# Nanobody replacements at an aromatic site on a Paenibacillus JAB domain

A tryptophan on a helix, with several phenylalanines nearby, marks the site addressed here on a JAB domain-containing protein from Paenibacillus. The binder is a nanobody of 113 residues. All structures and outcomes below are computed predictions, and none has been tested by experiment.

Target sequence: MAETSLNNIQMTIKAYEELLAICARLYPHEACGVLAQSEFSESVDLVLPIQNVHDHPENFFSFHPREWTHTFFGMQKNRQQLAGFFHSHPHSEALPSLSDYDGFVPLTGMTYWIVSLQEADSPSVQPYQMRDGQLKSLPLVLA

Starting nanobody: DVQLVESGGGLVQPGGSLRLSCAASESISSWAELAWYRQGPGEQRELVAVIVVNLPPAYADSVKGRFTISRDNAKNMVYLLMSNLRPEDTAVYYCNRNNRGPWGQGTQVTVSS

The two are predicted to dock like this:
């Protein structure tokens, strides 16, 4: 399958609901972490939050180093594949900020997910993939 | 097709040091994950160290503080600097992108007195 034929990203409904719940629980701080796929899954089906240890957590995020290490080794042990990164925007839209661009690198198969809690009764989840130096939105398909 | 060639292994006494190298046949600058694995006699291949872009390197508990993973995108190289080596570090060491083939031949590290 050629990369140019991929037009969307799949996530299970259960993972989608878990992602929203995690982000809402950590409001007004930016939630952050990784998304993974179980062995043989074609959908993102795992949400693995990592503690935000940034000095200014309402507007920025930084992974707790030990939690990142344990999470990554756990994924390897459980044969889970790192699929993407997520973080939340408690007070803004699900659009990449300049600081988000500093944290993203063009990676084959990696996606970057932003969850907006700007409108508490209408949260949004927008995955992105880096193309030509810019984060391009991907349609999200719930499975 | 990407080829990965490991080198730098050898026989070393306990407490010694080695630097392993991994040469890639194409640019690695777009690769999200680069890792070293090892496989001891009769054992399963295990993750030793990983670099994920924009995150600190992560290490297995058994090597933390003794091993350092690094990458040089300009040279298409991945390195594993091993210090204070112990007999239990004896293994064939492999580099790999994301625990998916193809795997190289690996490089043998033997630590014995």
């Amino acid at each position: 399958m050629a990369e140019t034929s991929l037009n969307n990203i799949q996530m299970t409904i259960k993972a989608y609901e878990e992602l929203l719940a995690i982000c809402a629980r950590l409001y007004p701080h930016e939630a952050c972490g990784v998304l993974a796929q179980s062995e043989f899954s074609e959908s993102v089906d795992l949400v693995l939050p990592i503690q935000n240890v940034h000095d200014h957590p309402e507007n920025f995020f930084s992974f707790h180093p030990r939690e990142w290490t344990h999470t990554f080794f756990g994924m390897q042990k459980n044969r889970q594949q790192l699929a993407g990164f997520f973080h939340s925007h408690p007070h803004s839209e699900a659009l990449p900020s300049l600081s988000d661009y500093d944290g993203f690198v063009p990676l084959t198969g990696m996606t970057y997910w932003i969850v907006s809690l700007q409108e508490a009764d209408s949260p949004s989840v927008q995955p992105y993939q880096m193309r030509d130096g810019q984060l391009k939105s991907l349609p999200l398909v719930l499975a | 097709d990407v080829q990965l060639v490991e080198s730098g292994g050898g026989l070393v006494q306990p407490g010694g040091s080695l630097r392993l190298s991994c040469a890639a046949s194409e640019s690695i600058s777009s690769w999200a994950e680069l890792a070293w694995y090892r496989q001891g006699p009769g054992e399963q291949r295990e993750l030793v160290a990983v670099i994920v872009v924009n995150l600190p390197p992560a290490y297995a508990d058994s090597v933390k503080g003794r091993f350092t993973i690094s990458r040089d995108n300009a040279k298409n190289m991945v390195y594993l600097l091993m210090s204070n080596l112990r007999p239990e570090d004896t293994a064939v060491y492999y580099c790999n992108r994301n625990n998916r083939g193809p795997w190289g031949q690996g490089t043998q590290v033997t630590v014995s007195s």

Numbering is sequential along each chain and follows no antibody scheme. In the starting model, the nanobody's CDR2 loop lies against target Phe63, Trp68, Phe72 and Phe85. Its framework meets target Phe72, Phe73 and Gln76, and CDR1 reaches target Leu107 and Met110. Each round makes replacements in the incumbent, the best nanobody so far, and is compared with it.

## Round 1: N54D and N99R

Binder Asn54 in CDR2 hydrogen-bonds to the backbone of target Gly103, while Asn99 in CDR3 only grazes target Gln76. With both replaced, predicted affinity rises, and the variant becomes the incumbent. Asp54 gives up the hydrogen bond and rests on target Val105. Arg99 packs against target Gln76 and hydrogen-bonds to it. Arginine's longer reach is a plausible cause, although neither replacement is tested alone.

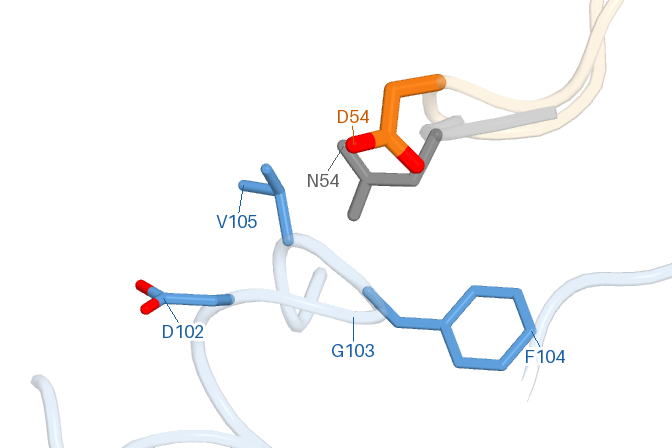
N54D near target Asp102, Gly103, Phe104 and Val105, with the old side chain in gray, the new one in orange and the target in blue. In every panel, a dashed line is a polar contact in that particular model; the text counts only contacts that most of the models share.

## Round 2: D54G, L55A and P57I

All three lie in CDR2. Asp54 contacts target Val105, Leu55 sits against target Phe63, Trp68, Phe85 and Phe104, and Pro57 has no steady partner. The modelled interaction gets much stronger, and the replacements are kept.

Gly54 only brushes target Phe85, Ala55 retains Phe63 and Trp68, and Ile57 still lacks a stable contact. Elsewhere, binder Pro56 gains target Phe63 and Pro65, and binder Ser30 forms a backbone-to-backbone hydrogen bond with target Thr108, while Arg99 loses its bond to Gln76. A slimmer, more flexible loop may seat better, but the credit cannot be divided.

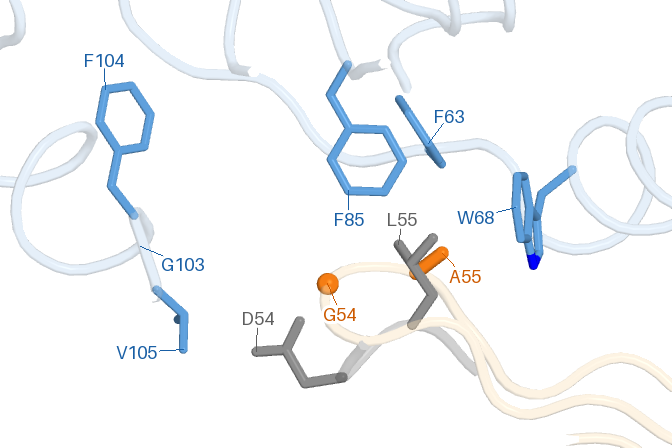
L55A and D54G beside target Phe63, Trp68, Phe85 and Phe104.

## Round 3: S30H, A32R and V53A

In CDR1, Ser30 makes the backbone bond to target Thr108. Its neighbor Ala32 and Val53 of CDR2 both rest on target Leu107. Predicted affinity falls sharply, so the incumbent stands. The model cannot place this variant reliably. Bringing a charge to a hydrophobic patch while trimming the valine could explain the loss.

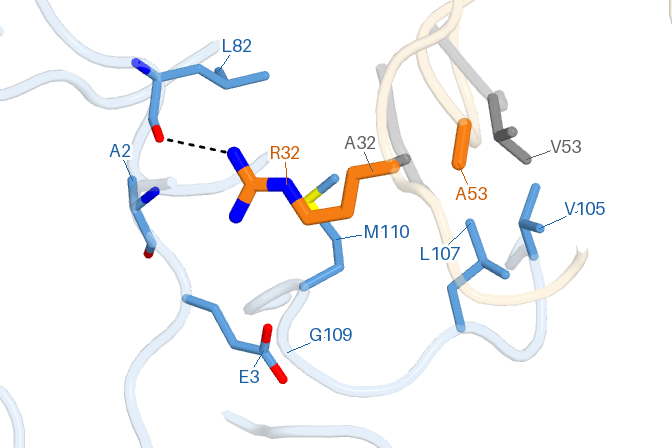
A32R and V53A near target Val105, Leu107 and Met110.

## Round 4: V50I

Val50 of CDR2 lies against target Phe72. Lengthening it by one carbon is predicted to be very harmful, and valine stays. No dependable binding geometry emerges. Since isoleucine is also hydrophobic and branched, the likely problem is a lack of room beside the aromatic ring.

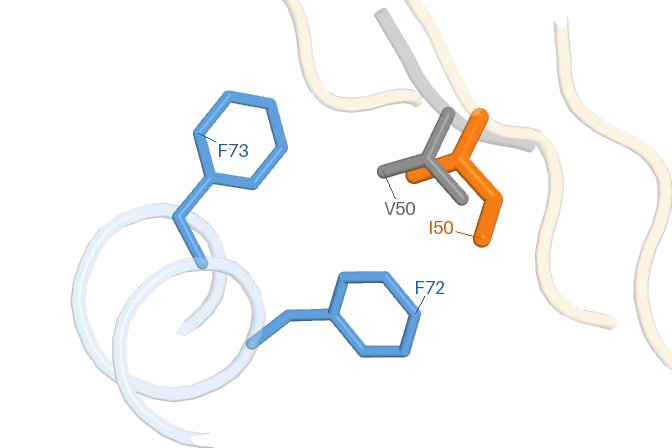
V50I beside target Phe72 and Phe73.

## Round 5: S30N, A32F and R99I

Binder Ser30 bonds to target Thr108, and Ala32 touches target Leu107. Arg99 now lies along target Phe72 and Gln76 and hydrogen-bonds to the backbone of Gln80. Predicted affinity is lower for the variant, which is set aside.

Asn30 preserves the backbone bond, and Phe32 spreads over target Leu82, Leu107, Gly109 and Met110. Ile99 keeps only Gln76, as its side chain cannot form hydrogen bonds. The wider contact at position 32 may fail to repay the loss of arginine, or may itself crowd the site.

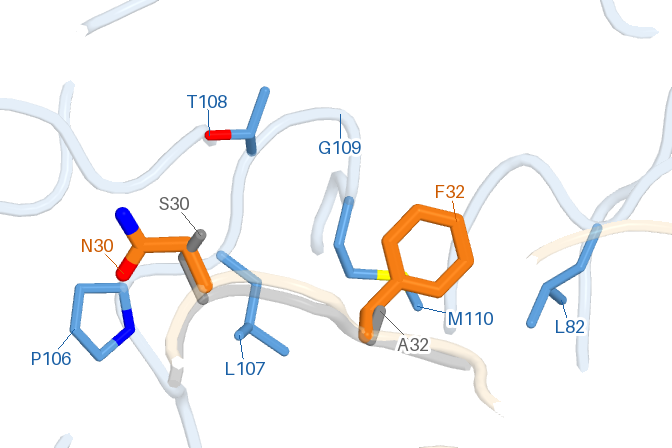
A32F and S30N near target Leu82, Leu107, Thr108 and Met110.

## Round 6: V52L and G54A

Within CDR2, Val52 contacts target Trp68 and Phe72, and Gly54 skims target Phe85. The modelled interaction becomes much weaker, and neither replacement is retained. The variant's placement is uncertain. Leucine may fit poorly against the rings, or alanine may restrict a backbone turn that glycine allows.

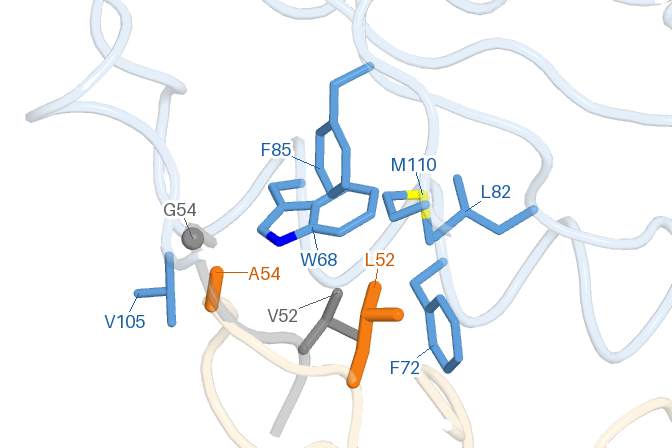
V52L and G54A near target Trp68, Phe72 and Phe85.

## Round 7: Y59M and G101A

Tyr59 of CDR2 lightly touches target Thr69 and Phe73, and Gly101 of CDR3 has no steady contact. The pair is predicted to be helpful and is carried forward.

Met59 remains as peripheral as the tyrosine, and Ala101 gains no partner. Binder Val52 adds target Leu82 and Ala55 adds target Phe85, while Arg100 leaves target Gln81. The effect therefore seems indirect, perhaps a small adjustment of the loops.

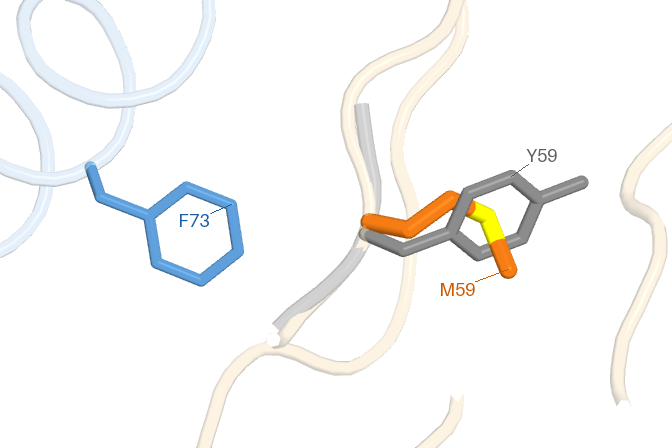
Y59M beside target Phe73.

## Round 8: A58H

Ala58 in CDR2 sits on target Thr69. With histidine there, predicted affinity is far lower, and the incumbent is unchanged.

His58 contacts target Thr69, His70 and Phe73 and hydrogen-bonds to His70, but the nanobody shifts. Binder Tyr37 gains a hydrogen bond to target Gln76, and Leu47 and Val50 pick up target Lys77 and Phe73, respectively. Meanwhile, Leu47 loses target Phe72, Val52 loses Leu82, and Val53 loses Leu107. The larger side chain apparently wins local contacts at the expense of hydrophobic packing across the site.

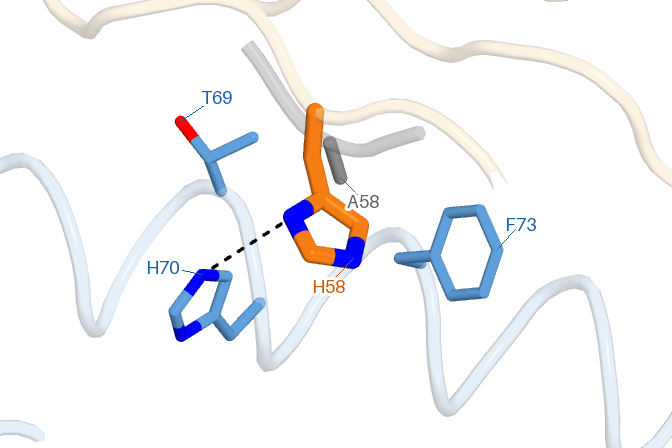
A58H with target Thr69, His70 and Phe73, the old binder laid onto the new pose.

## Round 9: I57L and A58G

Binder Ile57 has marginal contact with target Thr69, on which Ala58 rests. Predicted affinity drops steeply, and both replacements are discarded. The model finds no convincing arrangement. Glycine removes the contacting methyl group and may loosen the loop. Together with round 8, this suggests that alanine is about the size that position 58 needs, although Leu57 may contribute.

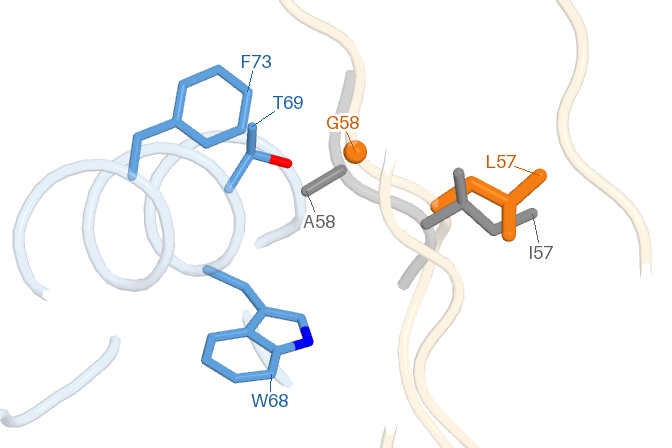
A58G and I57L near target Trp68, Thr69 and Phe73.

## Round 10: R97F

Arg97 in CDR3 makes only glancing contact with target Thr108. Phenylalanine is predicted to be very harmful, so arginine remains. Phe97 has no stable target contact, binder Val52 loses target Leu82, and Arg99 loses its bond to the backbone of target Gln80. Arg97 may help hold CDR3 in shape, a role its own contacts would not reveal.

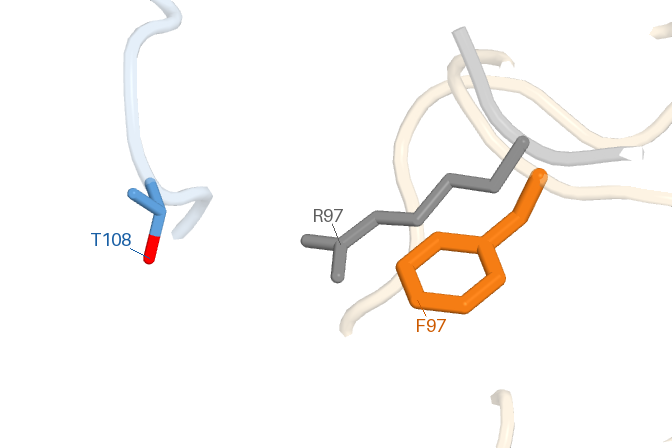
R97F near target Thr108.

## Round 11: W31I

Trp31 in CDR1 just brushes target Leu107. The modelled interaction gets stronger with isoleucine, and this variant becomes the incumbent. Ile31 touches the same leucine just as lightly, so the contacts do not explain the gain.

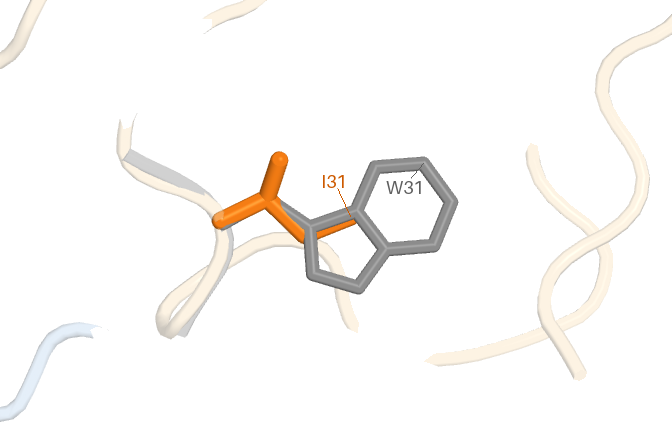
W31I, with no target residue close enough to be drawn.

## Round 12: A55E, M59W and R99V

Binder Ala55 nestles among target Phe63, Trp68 and Phe85, and Met59 grazes target Thr69 and Phe73. Arg99 packs against target Phe72 and Gln76 and bonds to the backbones of Met75 and Gln80. Predicted affinity falls greatly, and the incumbent holds. No trustworthy complex is obtained. Burying a carboxylate among aromatic rings and removing arginine's hydrogen bonds are both plausible costs, and the part played by Trp59 is unresolved.

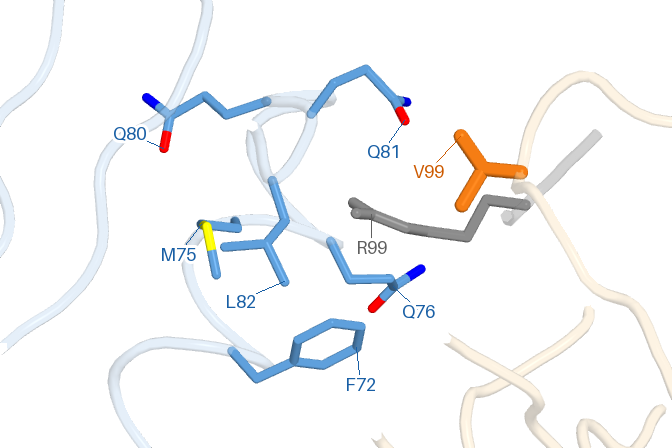
R99V near target Phe72, Met75, Gln76 and Gln80, laid onto the incumbent's pose.

## Round 13: S29T and A55L

Ser29 of CDR1 lightly touches target Pro106 and Leu107, while Ala55 occupies the aromatic cluster. The variant's predicted affinity is much lower, and it is dropped.

Thr29 grazes only Leu107, and Leu55 meets the same three rings as alanine. Binder Val52 gains target Phe85, but Pro56 loses target Phe63, and Arg99 loses target Phe72 and its bond to Met75. Leucine may prop the loop away from the surface. That would agree with round 2, although neither round isolates position 55.

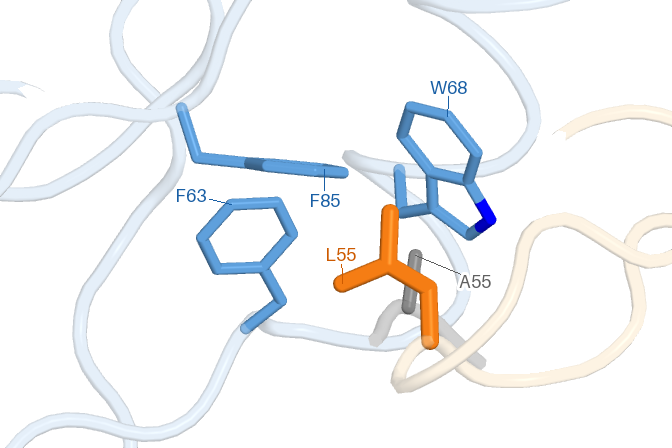
A55L among target Phe63, Trp68 and Phe85.

## Round 14: V52T and P56G

Binder Val52 contacts target Trp68, Phe72 and Leu82. Pro56 lies against target Phe63, Pro65 and Trp68, and its backbone hydrogen-bonds to Trp68. The pair is predicted to be highly harmful and is not adopted. The binding geometry becomes uncertain. Threonine brings a hydroxyl into nonpolar surroundings, and glycine removes both proline's packing surface and its rigidity, so either could be responsible.

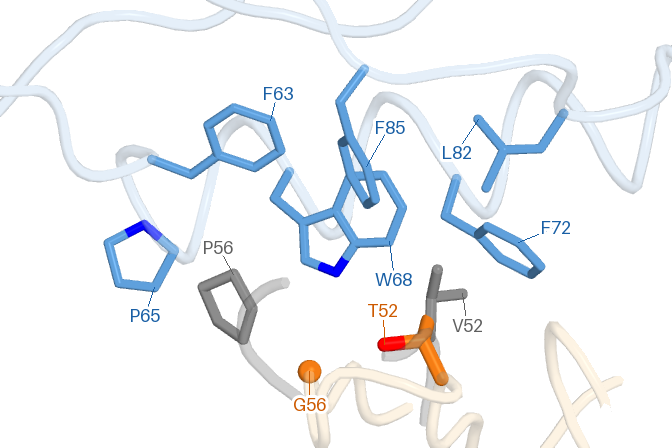
V52T and P56G near target Phe63, Pro65, Trp68 and Phe72, laid onto the incumbent's pose.

## Round 15: R99E

Binder Arg99 runs along target Phe72 and Gln76 and bonds to the backbones of Met75 and Gln80. Reversing its charge makes the modelled interaction far weaker, and arginine is retained. The model offers no reliable placement. Glutamate is shorter and cannot donate hydrogen bonds to backbone carbonyls. A need for a long donor would also fit the results with asparagine, isoleucine and valine.

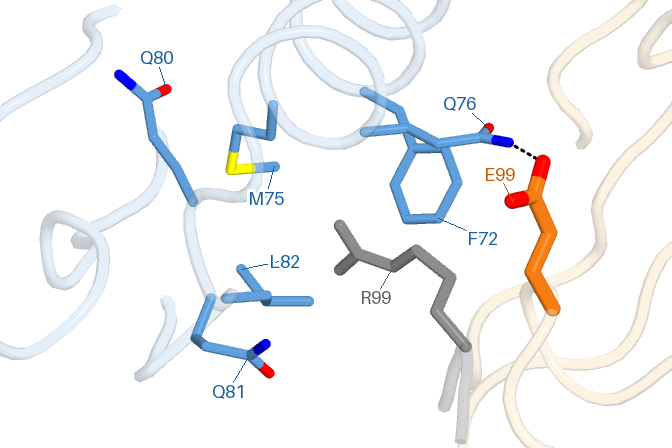
R99E near target Phe72, Met75, Gln76 and Gln80.

## Round 16: A32L, A55D and P56L

Binder Ala32 touches target Leu107 and Met110, while Ala55 and Pro56 share target Phe63 and Trp68. Predicted affinity is far lower, leaving the incumbent in place. The complex cannot be modelled with confidence. As in round 12, an acid enters the aromatic cluster, though added bulk at position 32 or the loss of proline could also matter.

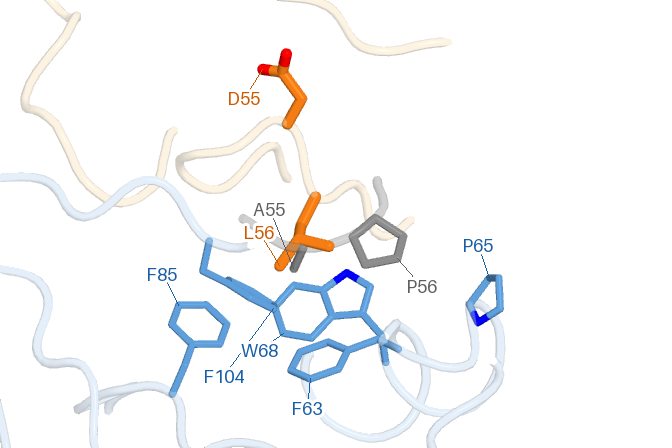
P56L and A55D near target Phe63, Pro65, Trp68 and Phe85.

## What the target wants from a binder

The best design is the one from round 11, which differs from the start by W31I, N54G, L55A, P57I, Y59M, N99R and G101A. Its predicted affinity is far higher, and its interface is modelled with confidence.

Final nanobody: DVQLVESGGGLVQPGGSLRLSCAASESISSIAELAWYRQGPGEQRELVAVIVVGAPIAMADSVKGRFTISRDNAKNMVYLLMSNLRPEDTAVYYCNRNRRAPWGQGTQVTVSS

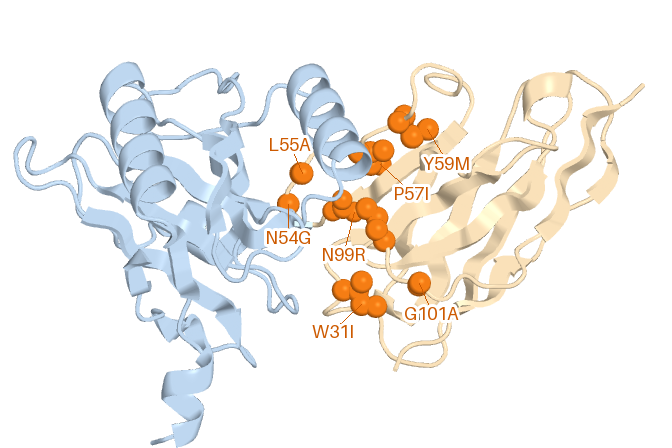
The final complex, with the target in pale blue, the binder in pale orange and side chains that differ from the start as orange spheres.

The predictions favor a compact, nonpolar CDR2 against the target's aromatic residues. Binder Val50 and Val52 cover target Phe72, with Val52 also reaching Trp68. Ala55 and Pro56, following a flexible Gly54, fit against target Phe63 and Trp68, and Ala58 rests on target Thr69. Framework Leu47 and Ala60 cover target Phe73, while Ala32 and Val53 meet target Leu107.

The favored hydrogen bonds involve backbone atoms: binder Ser30 to target Thr108, binder Pro56 to target Trp68, and the long side chain of Arg99 to target Met75 and Gln80.

Single replacements argue against added bulk at binder positions 50 and 58, phenylalanine at 97 and an acid at 99, and in favor of isoleucine over tryptophan at 31. Combined replacements suggest, less firmly, avoiding large or charged residues at 32 and 55 and leaving Val52 and Pro56 alone. In these models, a larger side chain with more contacts is a poor trade when it unsettles the surrounding fit.